User: The target is a tetratricopeptide repeat protein from Algoriphagus.

Target sequence: MSNLNRLRALHEFCETEPDNPFNWYALALEYQEHDPEKTSELFNKLLLEHPDYLPTYYPAAHFFSDQDDIEKALDIFEKGISLAKIQGETKTLNELSSALEMLKFENDLD

Starting minibinder: SAELESIRKLKVALDGAEDKVKKNPDVIYAFLKAIASAFGMTLDEAIEILKSKGVEVDYDPDEPISVEEALEIVKGLKEMVDEMEKAQ

All structures and binding outcomes here are computed predictions, not lab measurements.

As a first step, how would the binder fare with A13L/K23M?

Expert: Likely far worse than the starting design. Binder position 13 rests against target F22 either way, but K23M removes a salt bridge to target E12, and the binder shifts. The lost charge is a plausible cause, though this step cannot separate the replacements. Neither is kept.

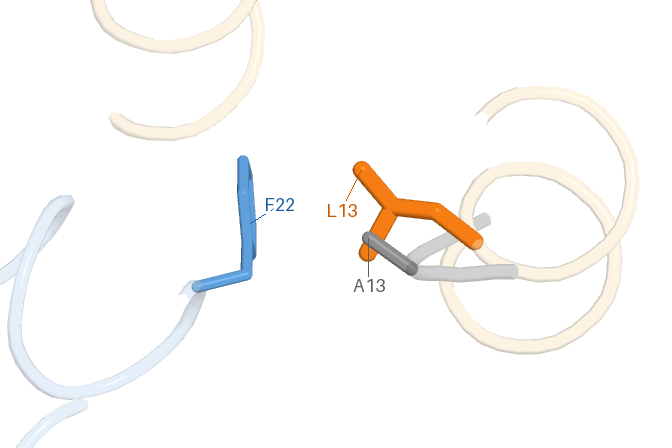
A13L beside target F22, with the old side chain gray, the new one orange and target residues blue. Dashes in these pictures mark polar contacts in a single prediction; the text follows the consensus of the predictions, so the two can differ.

User: With L4F/A30Y, would binding get stronger?

Expert: No, it is predicted to weaken. L4F loses a marginal contact with target E89. A30Y reaches target R6 and L7, but binder V27 loses target L10 and binder F31 loses target F13. The large ring may disturb its neighbours on helix 3. The starting design stays.

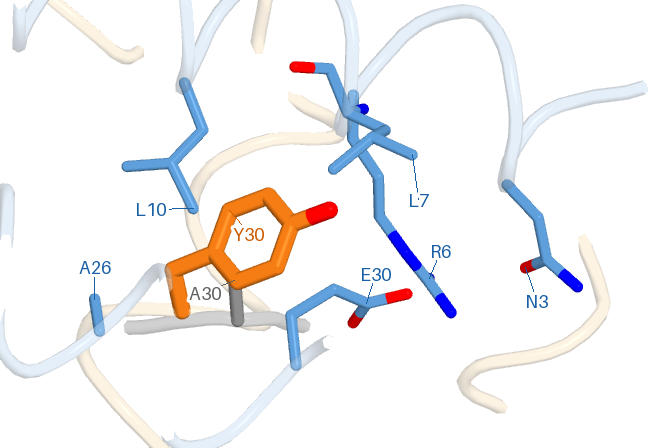
A30Y among target R6, L7, L10 and E30.

User: What affinity change is expected for L10F/D62S?

Expert: A predicted decrease, so both are dropped. Binder position 10 trades target F22 for P55, while position 62 only grazes target S2 before and after. Leaving F22 could matter, but the contacts give no firm explanation.

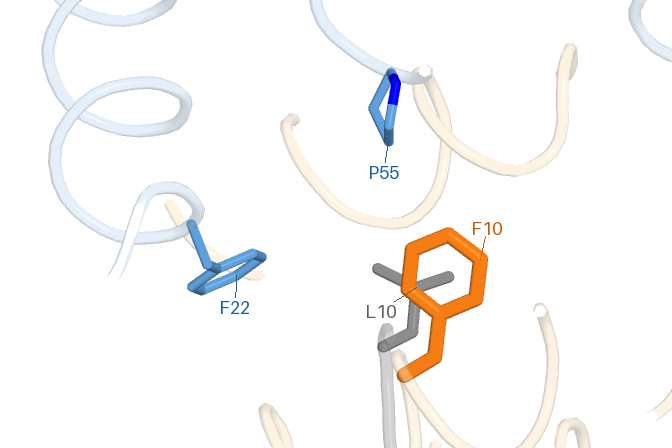
L10F with target F22 and P55.

User: Does A13L/F39M leave affinity intact?

Expert: Yes, predicted affinity is intact, and the starting design stays. Binder L13 still meets target F22, and position 39 still skims target K91. Since A13L is tolerated here, K23M becomes the likelier cause of the first step's large loss.

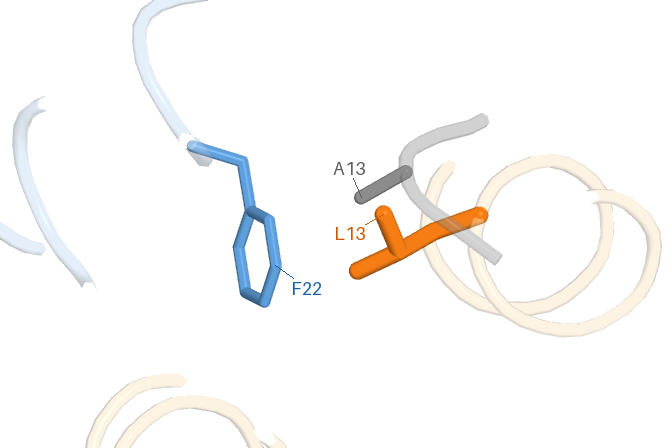
A13L next to target F22.

User: How would S1D/F31R fare against the best design so far?

Expert: Likely far worse, so it is discarded. Binder S1 has no stable contact, whereas F31 lies against target F13 and F22. The variant cannot be placed reliably, so its contacts are unknown. A charged arginine probably suits that aromatic patch poorly.

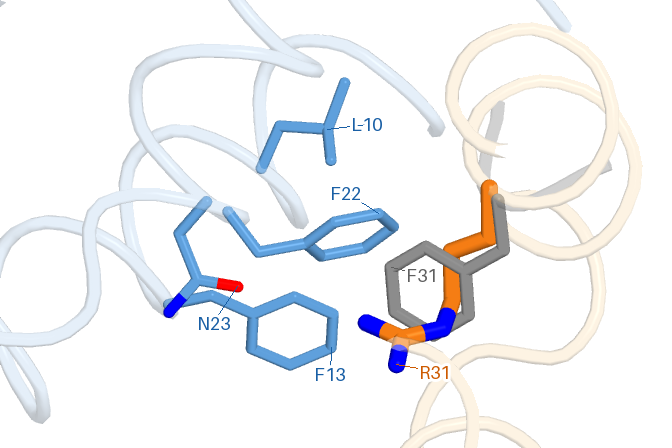
F31R with target L10, F13, F22 and N23.

User: Would E5L/A34V strengthen binding?

Expert: No, modelled binding weakens sharply, and neither is kept. E5L loses a backbone hydrogen bond to target E89. Binder V34 still touches target F22, Y25 and A26, but binder positions 34 and 38 both lose their backbone hydrogen bonds to Y25, and F31 and I35 lose packing. Branched valine may hold helix 3 off a surface where alanine fits snugly.

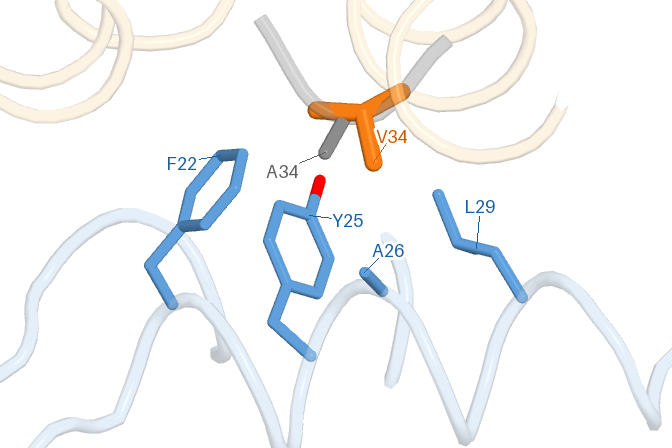
A34V against target F22, Y25 and A26.

User: What is the expected affinity change for A2S/N24H?

Expert: A predicted increase, making this the best design so far. In a binder loop, N24 touches only target A9; histidine adds packing against target F13 and a hydrogen bond to E12. A ring with polar nitrogens plausibly suits those aromatic and acidic neighbours. A2S also gains contact with target Q87, so either replacement may contribute.

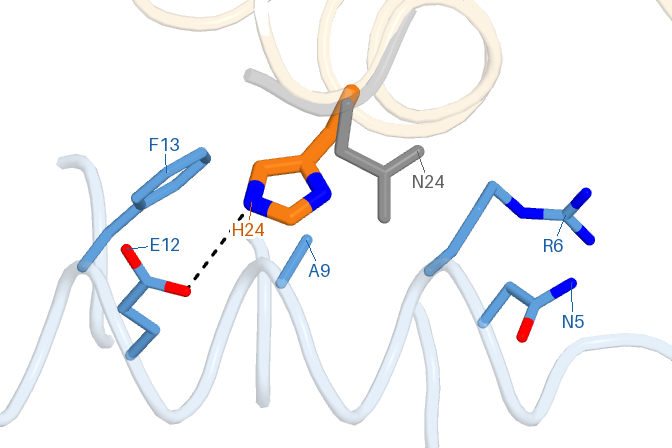
N24H near target A9, E12 and F13.

User: Does adding D26E/A30S leave affinity intact?

Expert: Yes, computed affinity is about the same. The longer binder E26 reaches target N5 as well as R6. Binder S30 settles against target L10 and hydrogen-bonds to E30, both of which alanine only brushes. The extra contacts bring no evident benefit, and the pair is set aside.

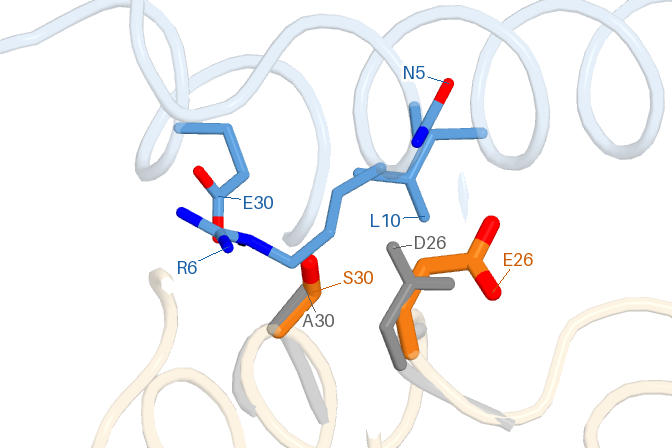
D26E and A30S with target N5, R6, L10 and E30.

User: Were the binder to carry K9N/D26E/S37E, how would it fare?

Expert: Likely better than the best design so far, and all three carry forward. S37E exchanges a hydrogen bond to target Y25 for packing against Y25, L29 and P59, perhaps through glutamate's longer carbon stem. K9N gives up a salt bridge to target D52 but keeps Y53, and D26E adds target N5. Binder E5 and S6 regain backbone hydrogen bonds to target E89. No single replacement can take the credit.

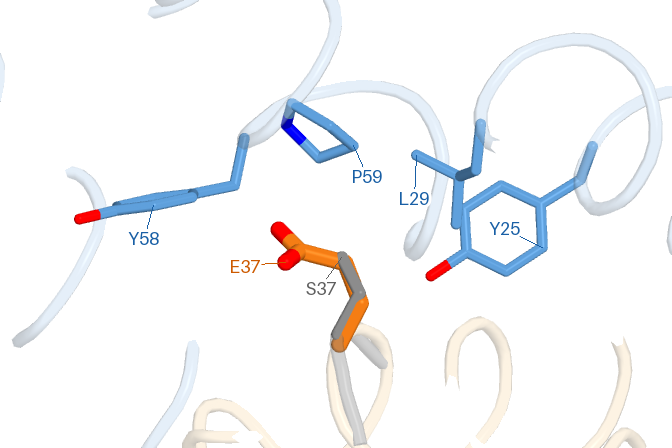
S37E beside target Y25, L29 and P59.

User: Would binding get stronger with A13N/K23A/A30L?

Expert: No, it is predicted to weaken greatly, so none is kept. A13N adds a hydrogen bond to target Y53, and A30L presses against target R6, L10 and E30. However, K23A removes the salt bridge to target E12, and binder V27 loses target A9 and L10. Both the missing lysine and the bulk at position 30 echo earlier losses.

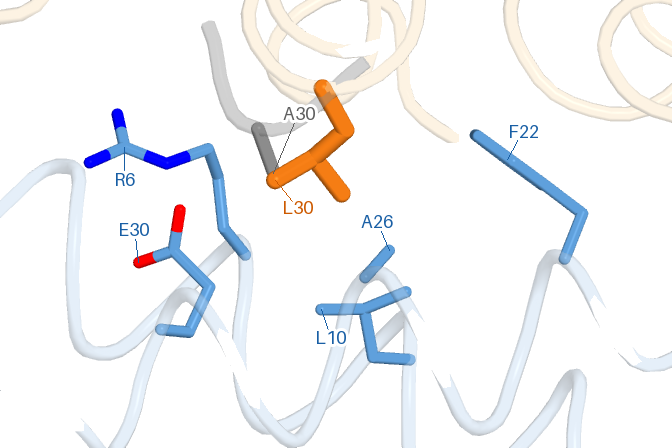
A30L among target R6, L10 and E30.

User: What affinity change is expected for L4Y/F39T?

Expert: None to speak of in the prediction, so the design is unchanged. L4Y loosens contact with target E89. F39T preserves the backbone hydrogen bond to target K91, which suggests that the aromatic ring is dispensable there.

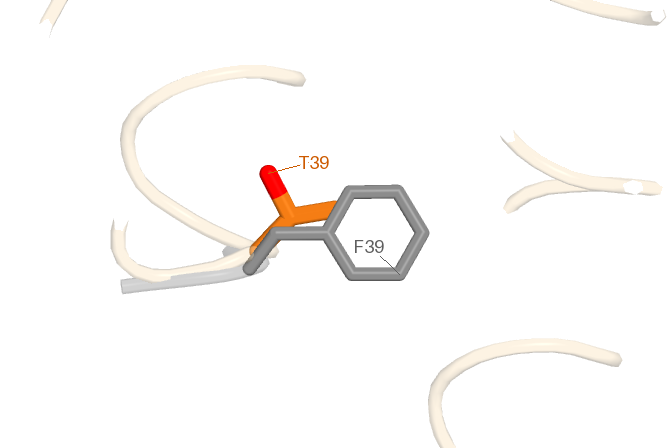
F39T, with no target residue close enough to draw.

User: Does L10M/A46L leave affinity intact?

Expert: Predicted affinity actually increases, and both join the best design so far. Binder L10 has no stable target contact by now, and methionine only grazes target F22. Position 46, on binder helix 4, stays off the target. Elsewhere, binder K33 gains a salt bridge to target E30, while binder E37 loses target Y25. The contacts do not clearly explain the gain; improved packing within the binder is one possibility.

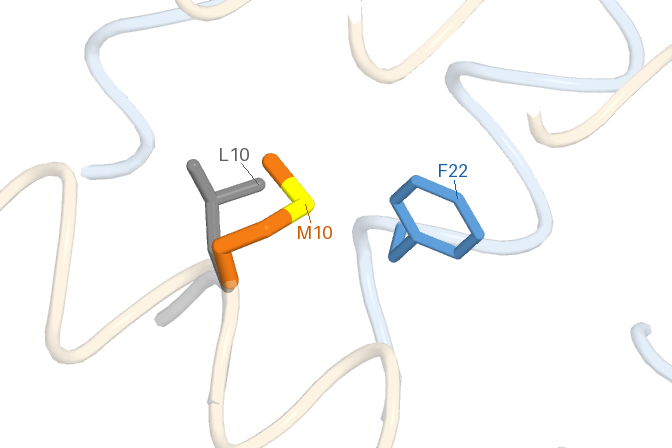
L10M near target F22.

User: How would L4Q/H24K/A38E compare with that design?

Expert: Likely far worse, and it is dropped. L4Q loses a backbone hydrogen bond to target E89, and H24K loses target F13 and E12. A38E finds a hydrogen bond to target Y53, but binder positions 34 and 38 lose theirs to target Y25. As with A34V, a larger side chain may prevent helix 3 from approaching closely.

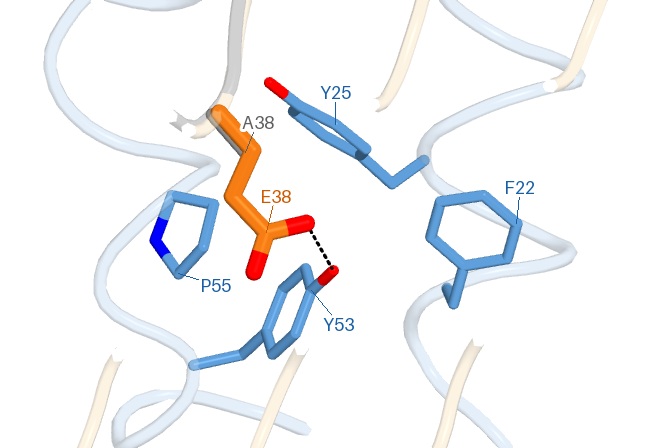
A38E with target Y25, Y53 and P55.

User: Would K20V/A30Y make binding stronger?

Expert: No, modelled binding is far weaker, and the binder docks differently. Binder K20 lies against target F13, pairs with E17 and hydrogen-bonds to N23; valine merely brushes target L29. Binder Y30 ends up against target P55, Y58 and P59. Losing the lysine while crowding position 30 probably undermines the original arrangement. Neither is kept.

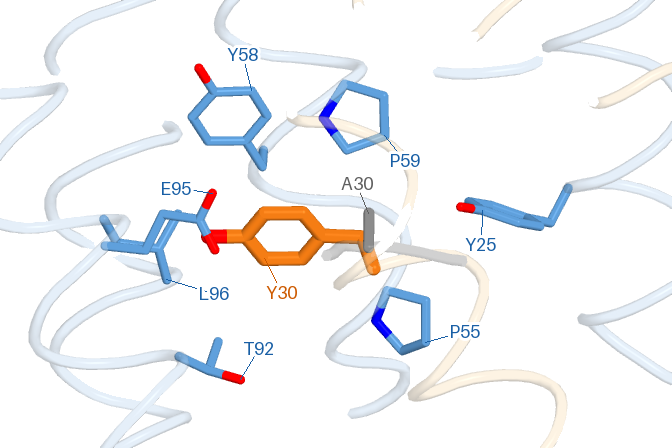
A30Y near target P55, Y58 and P59, with the old binder laid onto the new pose.

User: What is the expected affinity change for E26R/A34V?

Expert: A large predicted decrease, so both are discarded. The binder again sits differently: position 26 moves from target N5 and R6 to F22, Y25 and P55, while position 34 leaves target F22, Y25 and A26 for A9 and F13. Arginine may be repelled by target R6, and A34V has already accompanied one large loss.

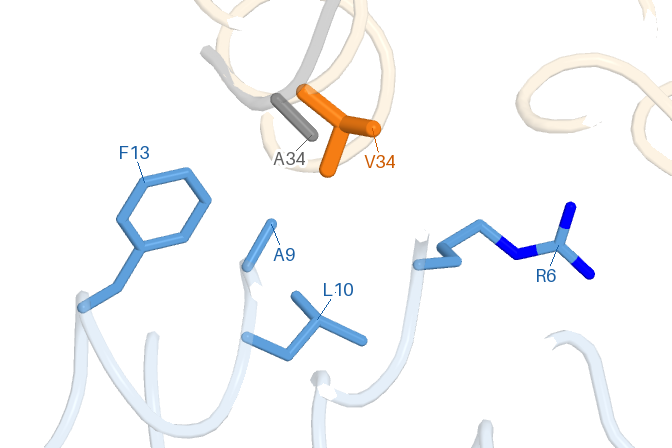
A34V near target A9 and F13, with the old binder overlaid on the new pose.

User: Is affinity intact with E3R/F39L?

Expert: Yes, it is expected to hold, and the design stays as it is. E3R turns a salt bridge with target K91 into a meeting of like charges, while F39L keeps its backbone hydrogen bond to K91. That salt bridge seems to matter little, perhaps because the binder's terminal loop can adjust.

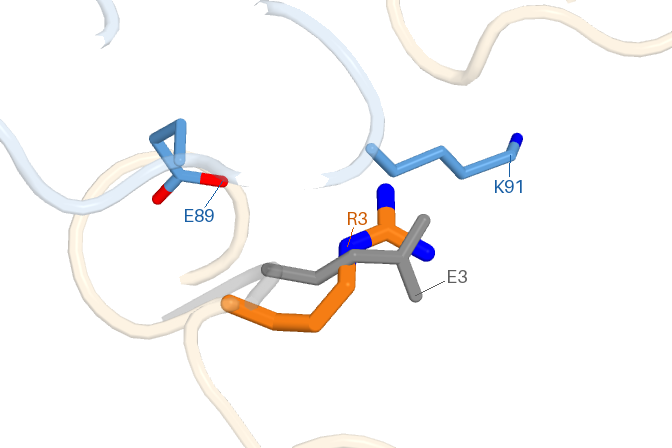
E3R beside target E89 and K91.

User: How would the binder fare with E3D/E5Q/F31Q?

Expert: Likely worse than the best design so far, which stays. E3D leaves target K91 and sits near the like-charged E89. E5Q keeps its backbone hydrogen bond to target E89 but loses packing there and on Q87. F31Q loses target F13 and scarcely reaches F22. Together with the F31R step, this suggests that polar side chains suit the patch poorly, though neither step isolates position 31.

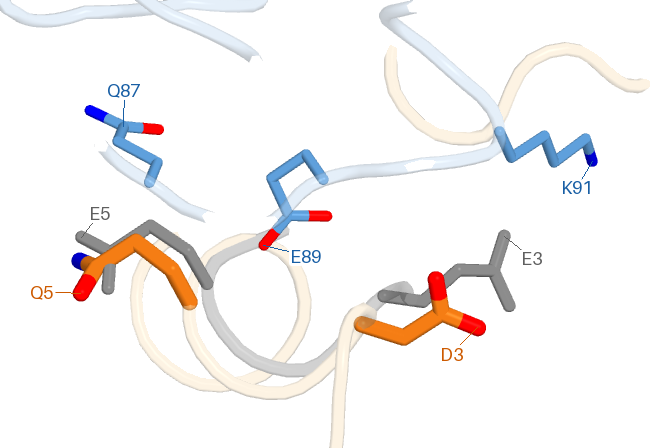
E3D and E5Q with target Q87, E89 and K91.

User: Would E5N/E26P strengthen binding?

Expert: No, computed binding weakens greatly, and neither is kept. The binder takes another orientation: position 5 leaves target Q87 and E89 to skim E17, and position 26 leaves target N5 and R6 to skim Y58. Proline may alter the start of helix 3, but the contacts do not reveal the trigger.

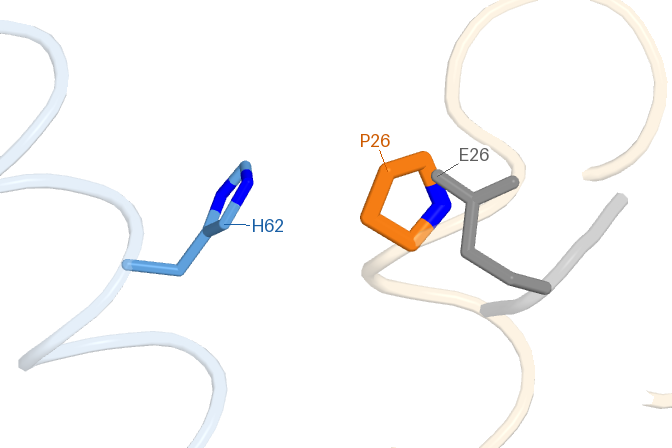
E26P near target H62, with the old binder laid onto the new pose.

User: What affinity change is expected for E3Q/E26D?

Expert: Essentially none is predicted, so neither is adopted. E3Q gives up the salt bridge to target K91, again with no apparent cost. E26D keeps target R6 but loses N5, suggesting that either acidic residue serves here.

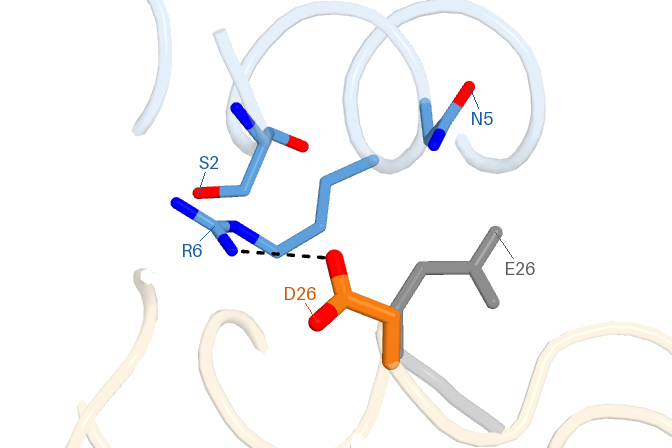
E26D with target S2, N5 and R6.

User: Which design is best overall?

Expert: The one carrying A2S/K9N/L10M/N24H/D26E/S37E/A46L. It is predicted to bind far better than the starting design, with a confidently modelled interface.

Its sequence: SSELESIRNMKVALDGAEDKVKKHPEVIYAFLKAIAEAFGMTLDELIEILKSKGVEVDYDPDEPISVEEALEIVKGLKEMVDEMEKAQ

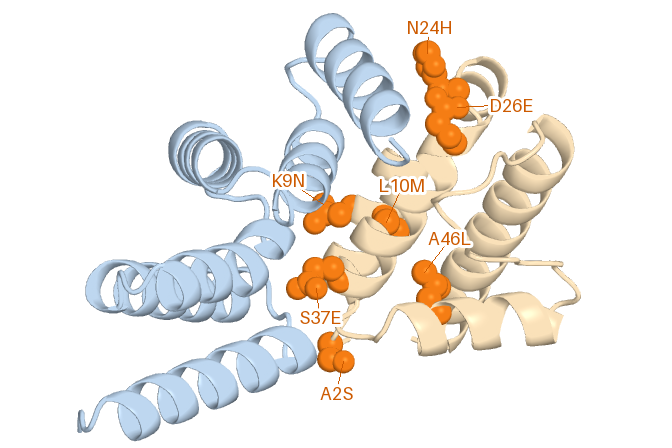
The whole final complex, with the target pale blue, the binder pale orange and side chains that differ from the start as orange spheres.

User: What does this target want from a binder?

Expert: The predictions favor a helix lying close against target F13, F22 and Y25. On the binder, that means aromatic F31, hydrophobic V27 and I35, and alanines at 34 and 38, whose backbones hydrogen-bond to target Y25. Binder position 30 does best small, as alanine or serine.

Around that core, they favor binder K20 and K23 paired with target E17 and E12, H24 spanning target E12 and F13, and an acidic residue at 26 beside target R6. Binder S2, N9, M10, E37 and L46 also accompany predicted gains, while positions 3 and 39 tolerate variety. Since replacements always come in groups, these individual roles are inferences.

The predictions argue against bulk at binder positions 30, 34 and 38, polar residues at 31, arginine or proline at 26, and removing the lysines at 20 and 23. A new contact seems to be worth little if it unseats the helix that carries the interface.